# Exploring a minibinder against a Gilvimarinus leucine-rich repeat protein

The target was a leucine-rich repeat domain-containing protein from Gilvimarinus, possibly a single domain of it.

Target sequence: MKTLIRAAALTLIGGCSQYDISVNDNVVYTPKPLLKESSISDENLKTCIEQAIQDRKVTAVSQLTRLQCSHAGVTNLAGLERYFAIAELDLADNQITDISTLGRLGKLTLLHLENNHISDAAPLLSLIKLTDVNLEGNSDVQCRDLQQVKQAVTENNGSILLPEHC

Starting binder sequence: SNYSEAELDAIAERLTADIERRVRKLQKRQGPSPHMSPDARQLIRNIINQYEKKGYPKEVIDELRKQLLGE

Here is the predicted structure of the unmutated complex.
Amino acid sequence: MKTLIRAAALTLIGGCSQYDISVNDNVVYTPKPLLKESSISDENLKTCIEQAIQDRKVTAVSQLTRLQCSHAGVTNLAGLERYFAIAELDLADNQITDISTLGRLGKLTLLHLENNHISDAAPLLSLIKLTDVNLEGNSDVQCRDLQQVKQAVTENNGSILLPEHC
Amino acid sequence: SNYSEAELDAIAERLTADIERRVRKLQKRQGPSPHMSPDARQLIRNIINQYEKKGYPKEVIDELRKQLLGE
Repeated sequence: MKTLIRAAALTLIGGCSQYDISVNDNVVYTPKPLLKESSISDENLKTCIEQAIQDRKVTAVSQLTRLQCSHAGVTNLAGLERYFAIAELDLADNQITDISTLGRLGKLTLLHLENNHISDAAPLLSLIKLTDVNLEGNSDVQCRDLQQVKQAVTENNGSILLPEHC
Repeated sequence: SNYSEAELDAIAERLTADIERRVRKLQKRQGPSPHMSPDARQLIRNIINQYEKKGYPKEVIDELRKQLLGE
């Protein structure tokens, strides 16, 4: 019996996709589609994530390990917890007040939050891998929890920048 | 828009200087590079998008995207 698999592989060429290539003895190589962002309600944050997905060719949630979203007008972080693999996050110079979502991003090592409107830093207490933290320019932040955050960052041989009133 | 060409040029110069300052601060953290990093490009996009939402002239926004992002 002749194997029909080789004949079927030869007939797969010419779909509507940008690239489906099939050759006689070769493995068919179909690029994975880019990850579709669907969890973020803040349009500015969504734009950052969608652009990062395109730039880094992200096809799975676990592949998004780094996000630059400073100076973006971000106000709401709801849905960011989907991206559990983020290790480096720049949210500087936004309009953020509630950082409770960040407490669920347990892989964070770099977290830049300078020049926001954060008052409650308690969510940072769960982030045990932090090594680079900036909270400058959060003029109303409560300093109580930041001493524990500073101790944890110091134990990781890291660096933390706090507002002057702390 | 109701801006003269001189006014548009002054706005573009001011916004370019602001972008360069913020990009330089980012690059200082990440070390020198002969090429614009993906993070710097994303930062430039973010800043220009916010200028557009603030209502800066379209002529300036389009020029910033063309000159800084190649778009």

All structures and binding outcomes here were predicted by computer, and none was measured.

## 1. S37E

With S37E, in the binder's second helix, the modelled interface improved greatly. Neither serine nor glutamate held a steady contact with the target, but the binder's pose shifted, and its H35 began to hydrogen-bond to and lie against target R66. The benefit may therefore have been indirect. This became the working design.

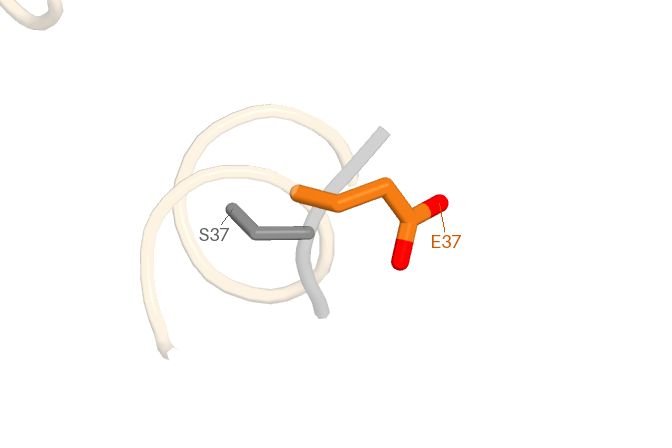
S37E, with the old side chain gray and the new one orange; target residues, blue in these close-ups, are too distant to appear here. These views use one predicted model apiece and draw its polar contacts as dashes; some don't hold up in repeat predictions, and the text doesn't count them.

## 2. Q42M

Q42M, also in helix 2, was predicted to be neutral. Glutamine had rested against target Q51 and Q68, and methionine kept both while adding A52. Elsewhere, binder E37, V60 and L68 reached target I13, M1 and I5, respectively. The site apparently accepted a flexible, uncharged side chain, polar or not. Glutamine stayed.

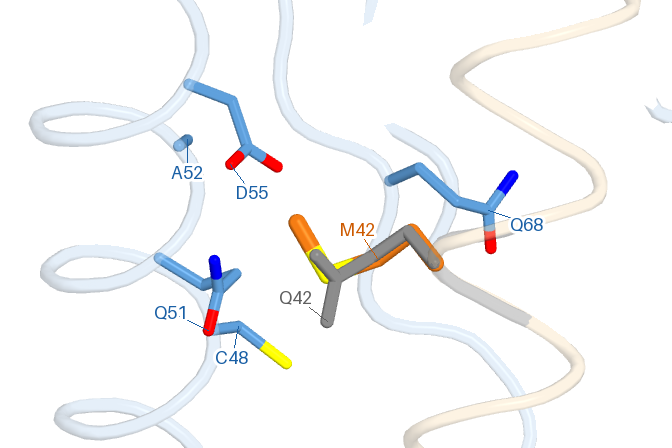
Q42M with target C48, Q51, A52, D55 and Q68, the old binder superimposed on the new pose.

## 3. L68F

Changing L68 to phenylalanine in helix 3 left the predicted binding about the same. Leucine had no consistent partner, and the larger ring only grazed target I5. New contacts from binder E37, Q42 and N46 brought no net benefit, and the change was dropped.

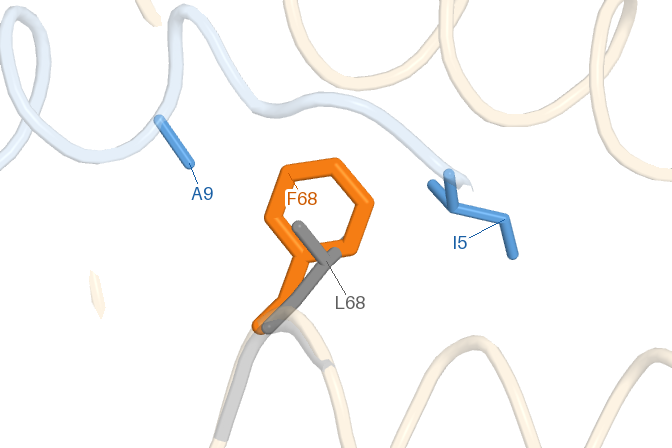
L68F near target I5 and A9, with the old binder overlaid on the new pose.

## 4. Q42E

The predicted effect of Q42E was strongly negative. Glutamine had fitted against target Q51 and Q68, whereas the glutamate variant could not be placed reliably. The two side chains are similar in shape, so charge was the likely problem: a carboxylate is costly to bury, and target D55 lay nearby. The working design kept Q42.

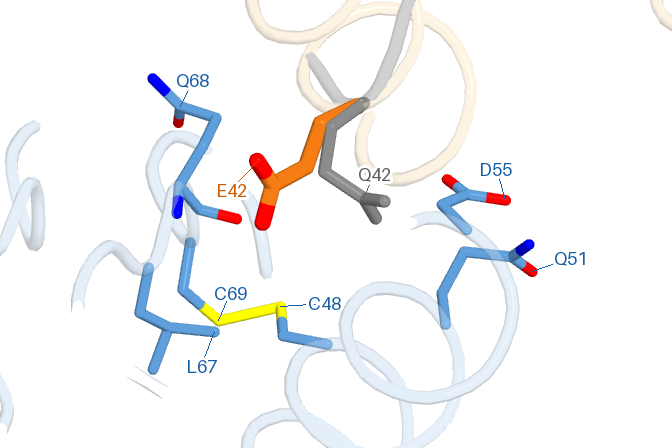
Q42E overlaid on the earlier design's pose, with target C48, Q51, D55, L67, Q68 and C69.

## 5. H35W

H35W, in helix 2, was roughly level with the working design by the score. Tryptophan gave up histidine's hydrogen bond to target R66 but lay against both R66 and R56. Aromatic rings pair well with arginine, so the broader contact may have offset the lost bond. It was not carried forward.

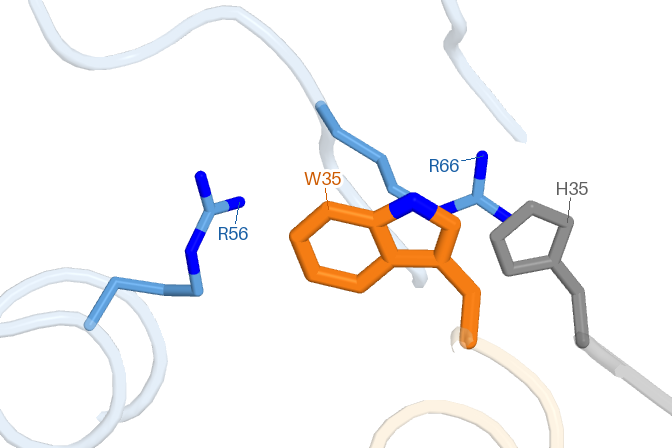
H35W alongside target R56 and R66.

## 6. R22A

R22A, in helix 1, was predicted to be beneficial. Arginine had both touched and hydrogen-bonded to target H71, while alanine kept just the nonpolar contact. Binder V23 now met target L12, N46 gained a hydrogen bond to the backbone of target Q68, and binder Q42 traded target Q51 for C48. Binder H35 lost its hydrogen bond to target R66.

Removing a long, charged side chain may have let the neighbouring residues settle more comfortably. The working design now carried S37E and R22A.

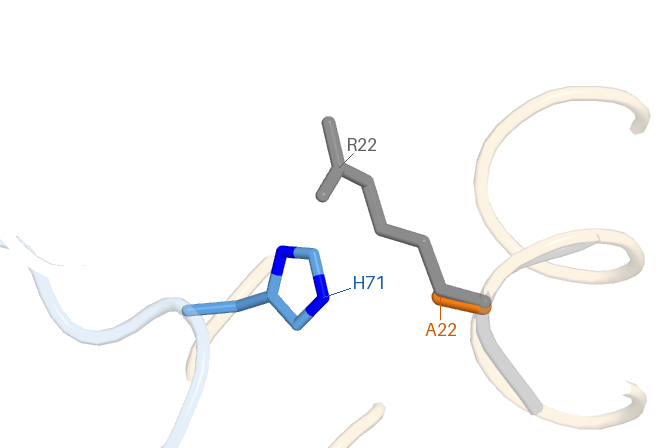
R22A beside target H71, with the old binder superimposed on the new pose.

## 7. K53E

The modelled interface deteriorated with K53E in helix 2. Lysine had hydrogen-bonded to target N44, which glutamate only brushed, and the contacts just gained by binder V23, Q42 and N46 disappeared. Target N44 follows the acidic D42 and E43, so the new negative charge may have mattered more than the missing bond. Lysine was retained.

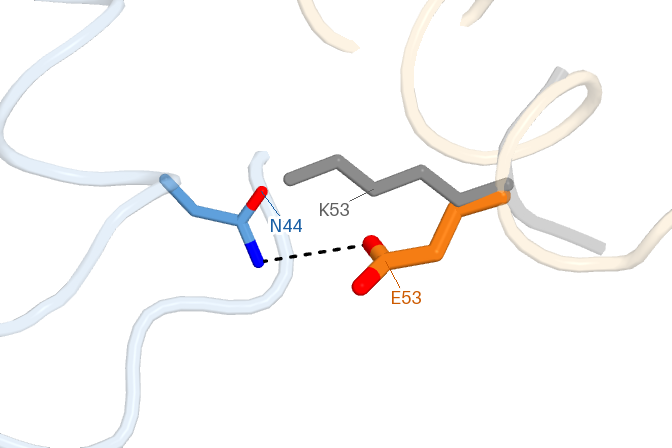
K53E next to target N44.

## 8. L68F

Tried on the updated working design, L68F was again predicted to be neutral. Here leucine rested on target A9, while phenylalanine found no stable partner. Binder E63 and Q67 lost touch with target M1 and I5, and binder L43 gained target Q68. These helix 3 contacts seemed to count for little, and leucine stayed.

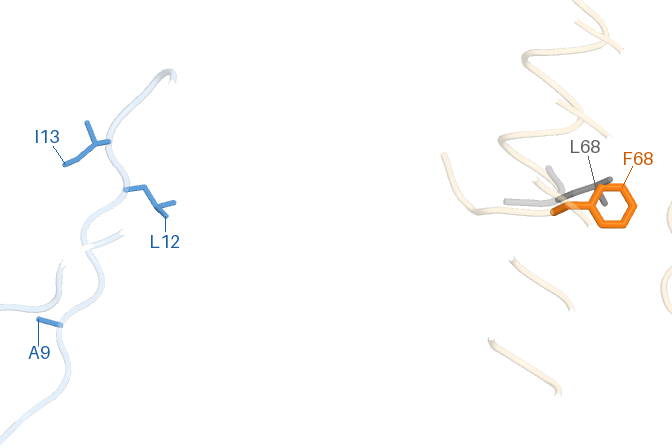
L68F with target A9, L12 and I13.

## 9. K25Y

The predicted effect of K25Y, in helix 1, was positive. Lysine's salt bridge with target D93 gave way to a hydrogen bond between tyrosine and target E114, and binder Q42 regained its contact with target Q51.

An exposed salt bridge often contributes little because water competes for both charges. The more rigid tyrosine may have offered a better-positioned donor to E114, which was already a partner of binder R29. K25Y joined S37E and R22A in the working design.

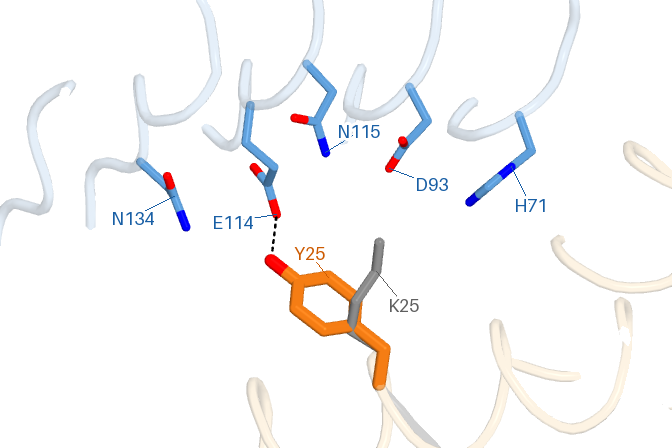
K25Y among target H71, D93, E114, N115 and N134.

## 10. N46D

N46D, in helix 2, was expected to hurt binding severely. Asparagine had hydrogen-bonded to the backbone of target Q68 and S70 and sat against A72. With aspartate, no dependable pose emerged. An amide can both donate and accept hydrogen bonds, but a carboxylate only accepts, so the change probably removed a needed donor and pressed a charge against the target backbone. It was discarded.

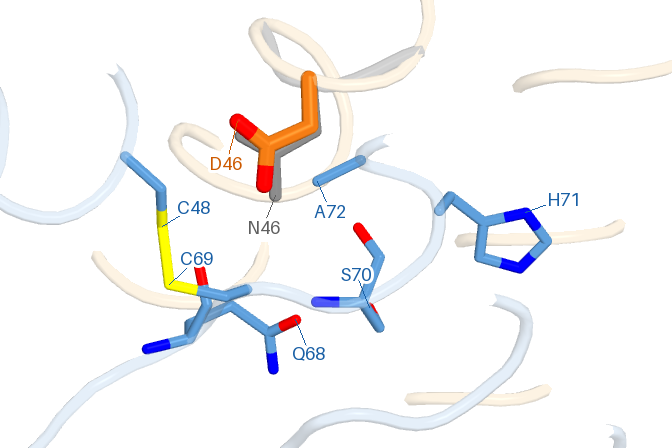
N46D overlaid on the earlier design's pose, with target C48, Q68, C69, S70, H71 and A72.

## 11. L43S

Serine in place of L43, in helix 2, was inferior by the score. Leucine had fitted against target S70 and H71, while serine only skimmed those two and Q68. The small polar side chain probably left a gap where leucine had supplied a close nonpolar fit. L43 was kept.

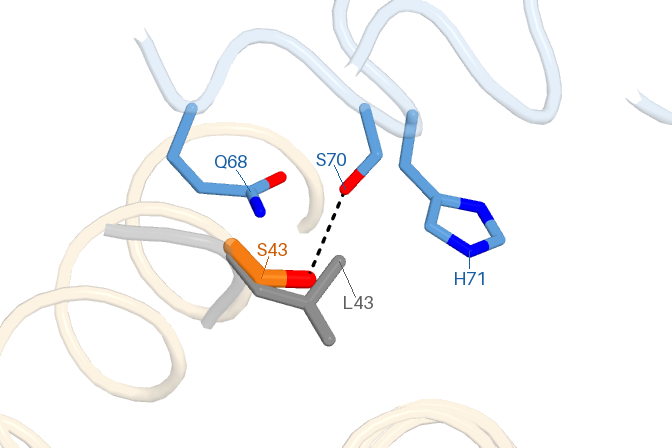
L43S facing target Q68, S70 and H71.

## 12. M36W

M36W made no appreciable difference to the modelled interface. Neither side chain at this helix 2 position engaged the target consistently, so the extra aromatic surface apparently had nothing to act on. The working design was unchanged.

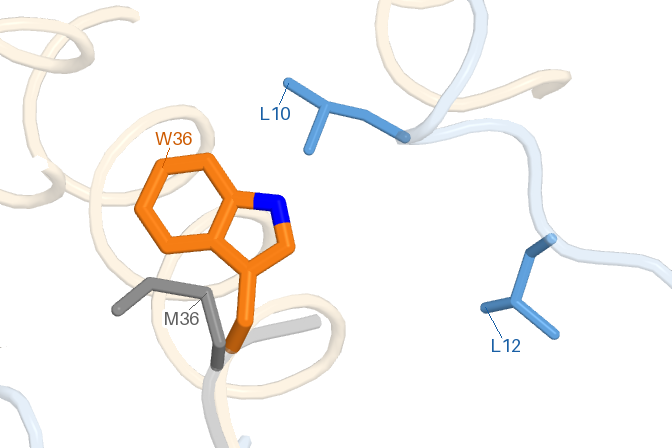
M36W with target L10 and L12.

## 13. L43Y

L43Y was predicted to be strongly deleterious. Tyrosine still lay against target S70 and H71, as leucine had, so the contacts alone did not explain the loss. Its long, rigid ring and hydroxyl may have fitted the space poorly. Together with the serine result, this suggested a preference for a medium-sized aliphatic side chain, and leucine remained.

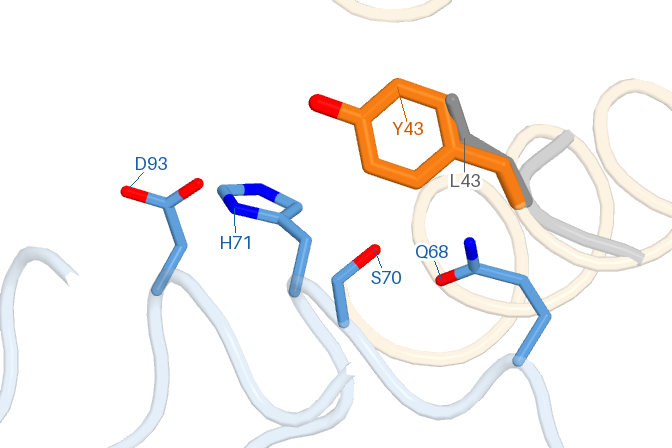
L43Y with target Q68, S70, H71 and D93.

## 14. Q67Y

In helix 3, Q67Y had a neutral predicted effect. Glutamine had touched target I5, and tyrosine extended this to K2 and R6. These residues belong to the target's N-terminal stretch, which may be too mobile to reward extra contact. The change was not adopted.

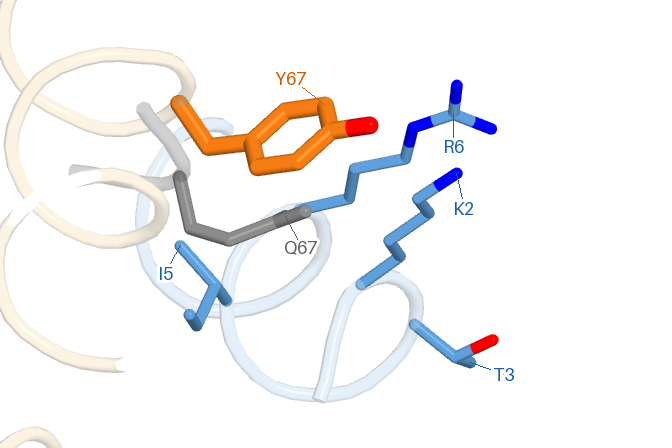
Q67Y near target K2, T3, I5 and R6.

## 15. L8S

L8S, early in helix 1, was expected neither to help nor to hurt. Leucine had only a glancing contact with target M1, and serine had no lasting one, so there seemed to be little to lose. The working design kept leucine.

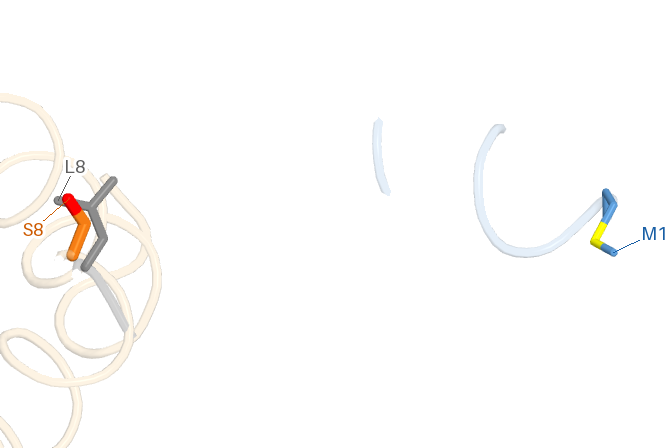
L8S and target M1.

## 16. K53I

The modelled interface held steady with K53I. Isoleucine could not form lysine's hydrogen bond and made only faint contact with target N44. That bond therefore looked dispensable, which supported negative charge as the trouble with K53E. With nothing gained, lysine stayed.

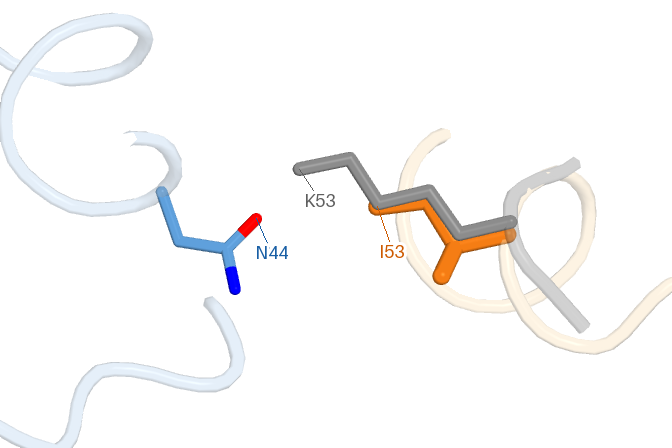
K53I beside target N44.

## 17. T16A

T16A, in helix 1, was about equal to the working design by the score. Threonine had just grazed target I5, and alanine sat more closely against it. Alanine also suits helices well, but neither feature yielded a detectable advantage, and the change was left out.

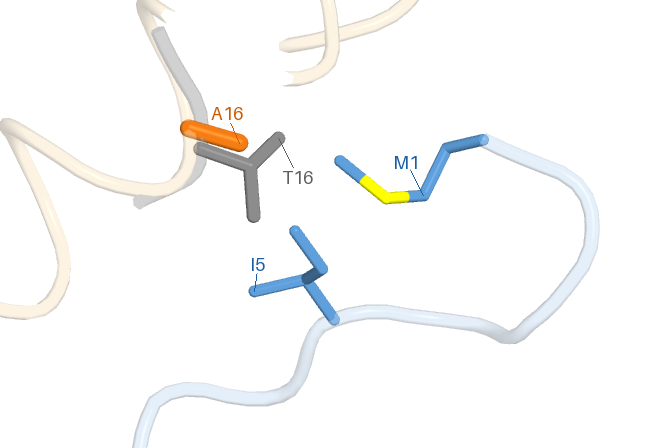
T16A with target M1 and I5.

## 18. D9E

Lengthening D9 to glutamate in helix 1 was predicted to be neutral. A marginal contact with target M1 became a fuller one, and binder Q50 picked up target G73. The charge was conserved, and closer contact with the target's N-terminus again seemed unimportant. Aspartate was retained.

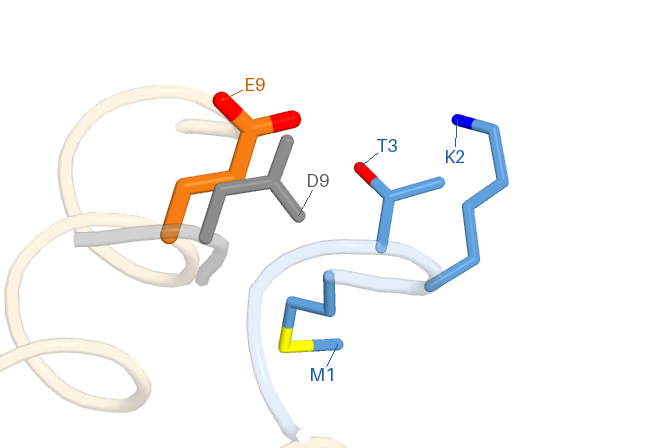
D9E near target M1, K2 and T3.

## 19. K53L

K53L left the predicted binding essentially unchanged. Leucine lost the hydrogen bond to target N44 and scarcely reached that residue, while binder E63 lost its contact with target M1. As with isoleucine, an uncharged replacement was tolerated but offered no gain, so it was not kept.

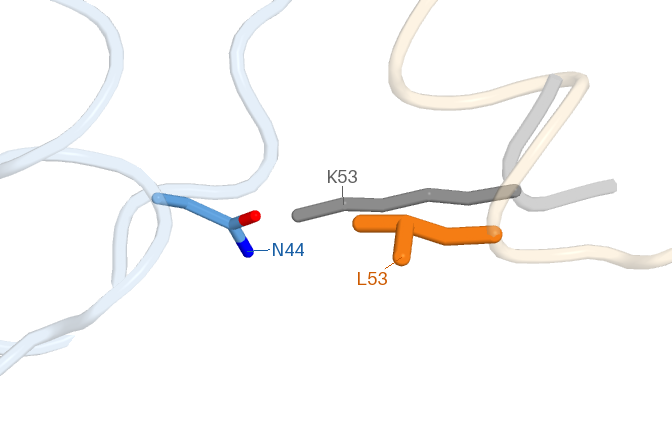
K53L beside target N44.

## The final design

The best design overall came from design 9 and combined R22A, K25Y and S37E. It was far superior to the starting binder by the score, and its interface was predicted with confidence.

Final binder sequence: SNYSEAELDAIAERLTADIERAVRYLQKRQGPSPHMEPDARQLIRNIINQYEKKGYPKEVIDELRKQLLGE

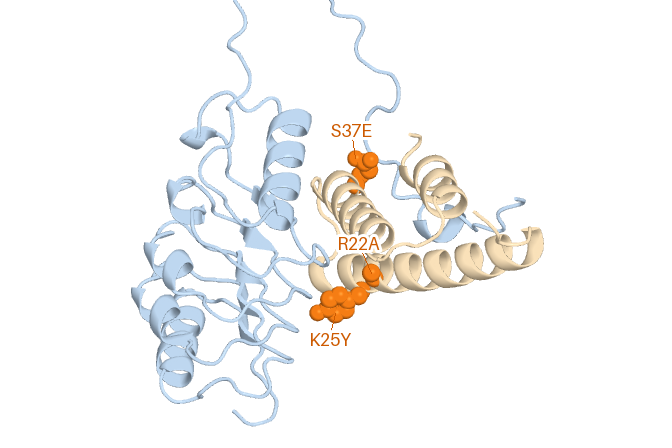
The final complex, with the target pale blue, the binder pale orange and the side chains that differ from the start as orange spheres.

## What this target wants from a binder

The predictions favored a binder whose second helix lay along target Q68 to A72, and three of its positions were especially sensitive. Position 46 did best as asparagine, whose amide hydrogen-bonded to the target backbone. Position 43 preferred leucine against target S70 and H71 over either a small polar or a large aromatic residue. Position 42 accepted uncharged glutamine or methionine against target Q51 and Q68.

Around this core, binder R29 formed modelled salt bridges with target D90 and E114 and a hydrogen bond to H112. Binder D39 paired with target R66, and binder R45 with target D55. Binder I47 rested on target H71, while binder Q50 hydrogen-bonded to target N44 and the A72 backbone. These five positions were never varied, so their importance was inferred from contacts alone.

The predicted gains came from a small alanine at binder position 22 beside target H71, a tyrosine at 25 bonding to target E114, and a glutamate at 37. That glutamate touched target I13 in the final model, although it had helped before showing any steady contact. Position 35 accepted either histidine or tryptophan against target R66.

Above all, the predictions argued against acidic residues at binder positions 42 and 46, and less strongly at 53, where lysine, isoleucine and leucine all served. They also gave no reason to add bulk at 36 or to pursue more contact with the target's N-terminal stretch.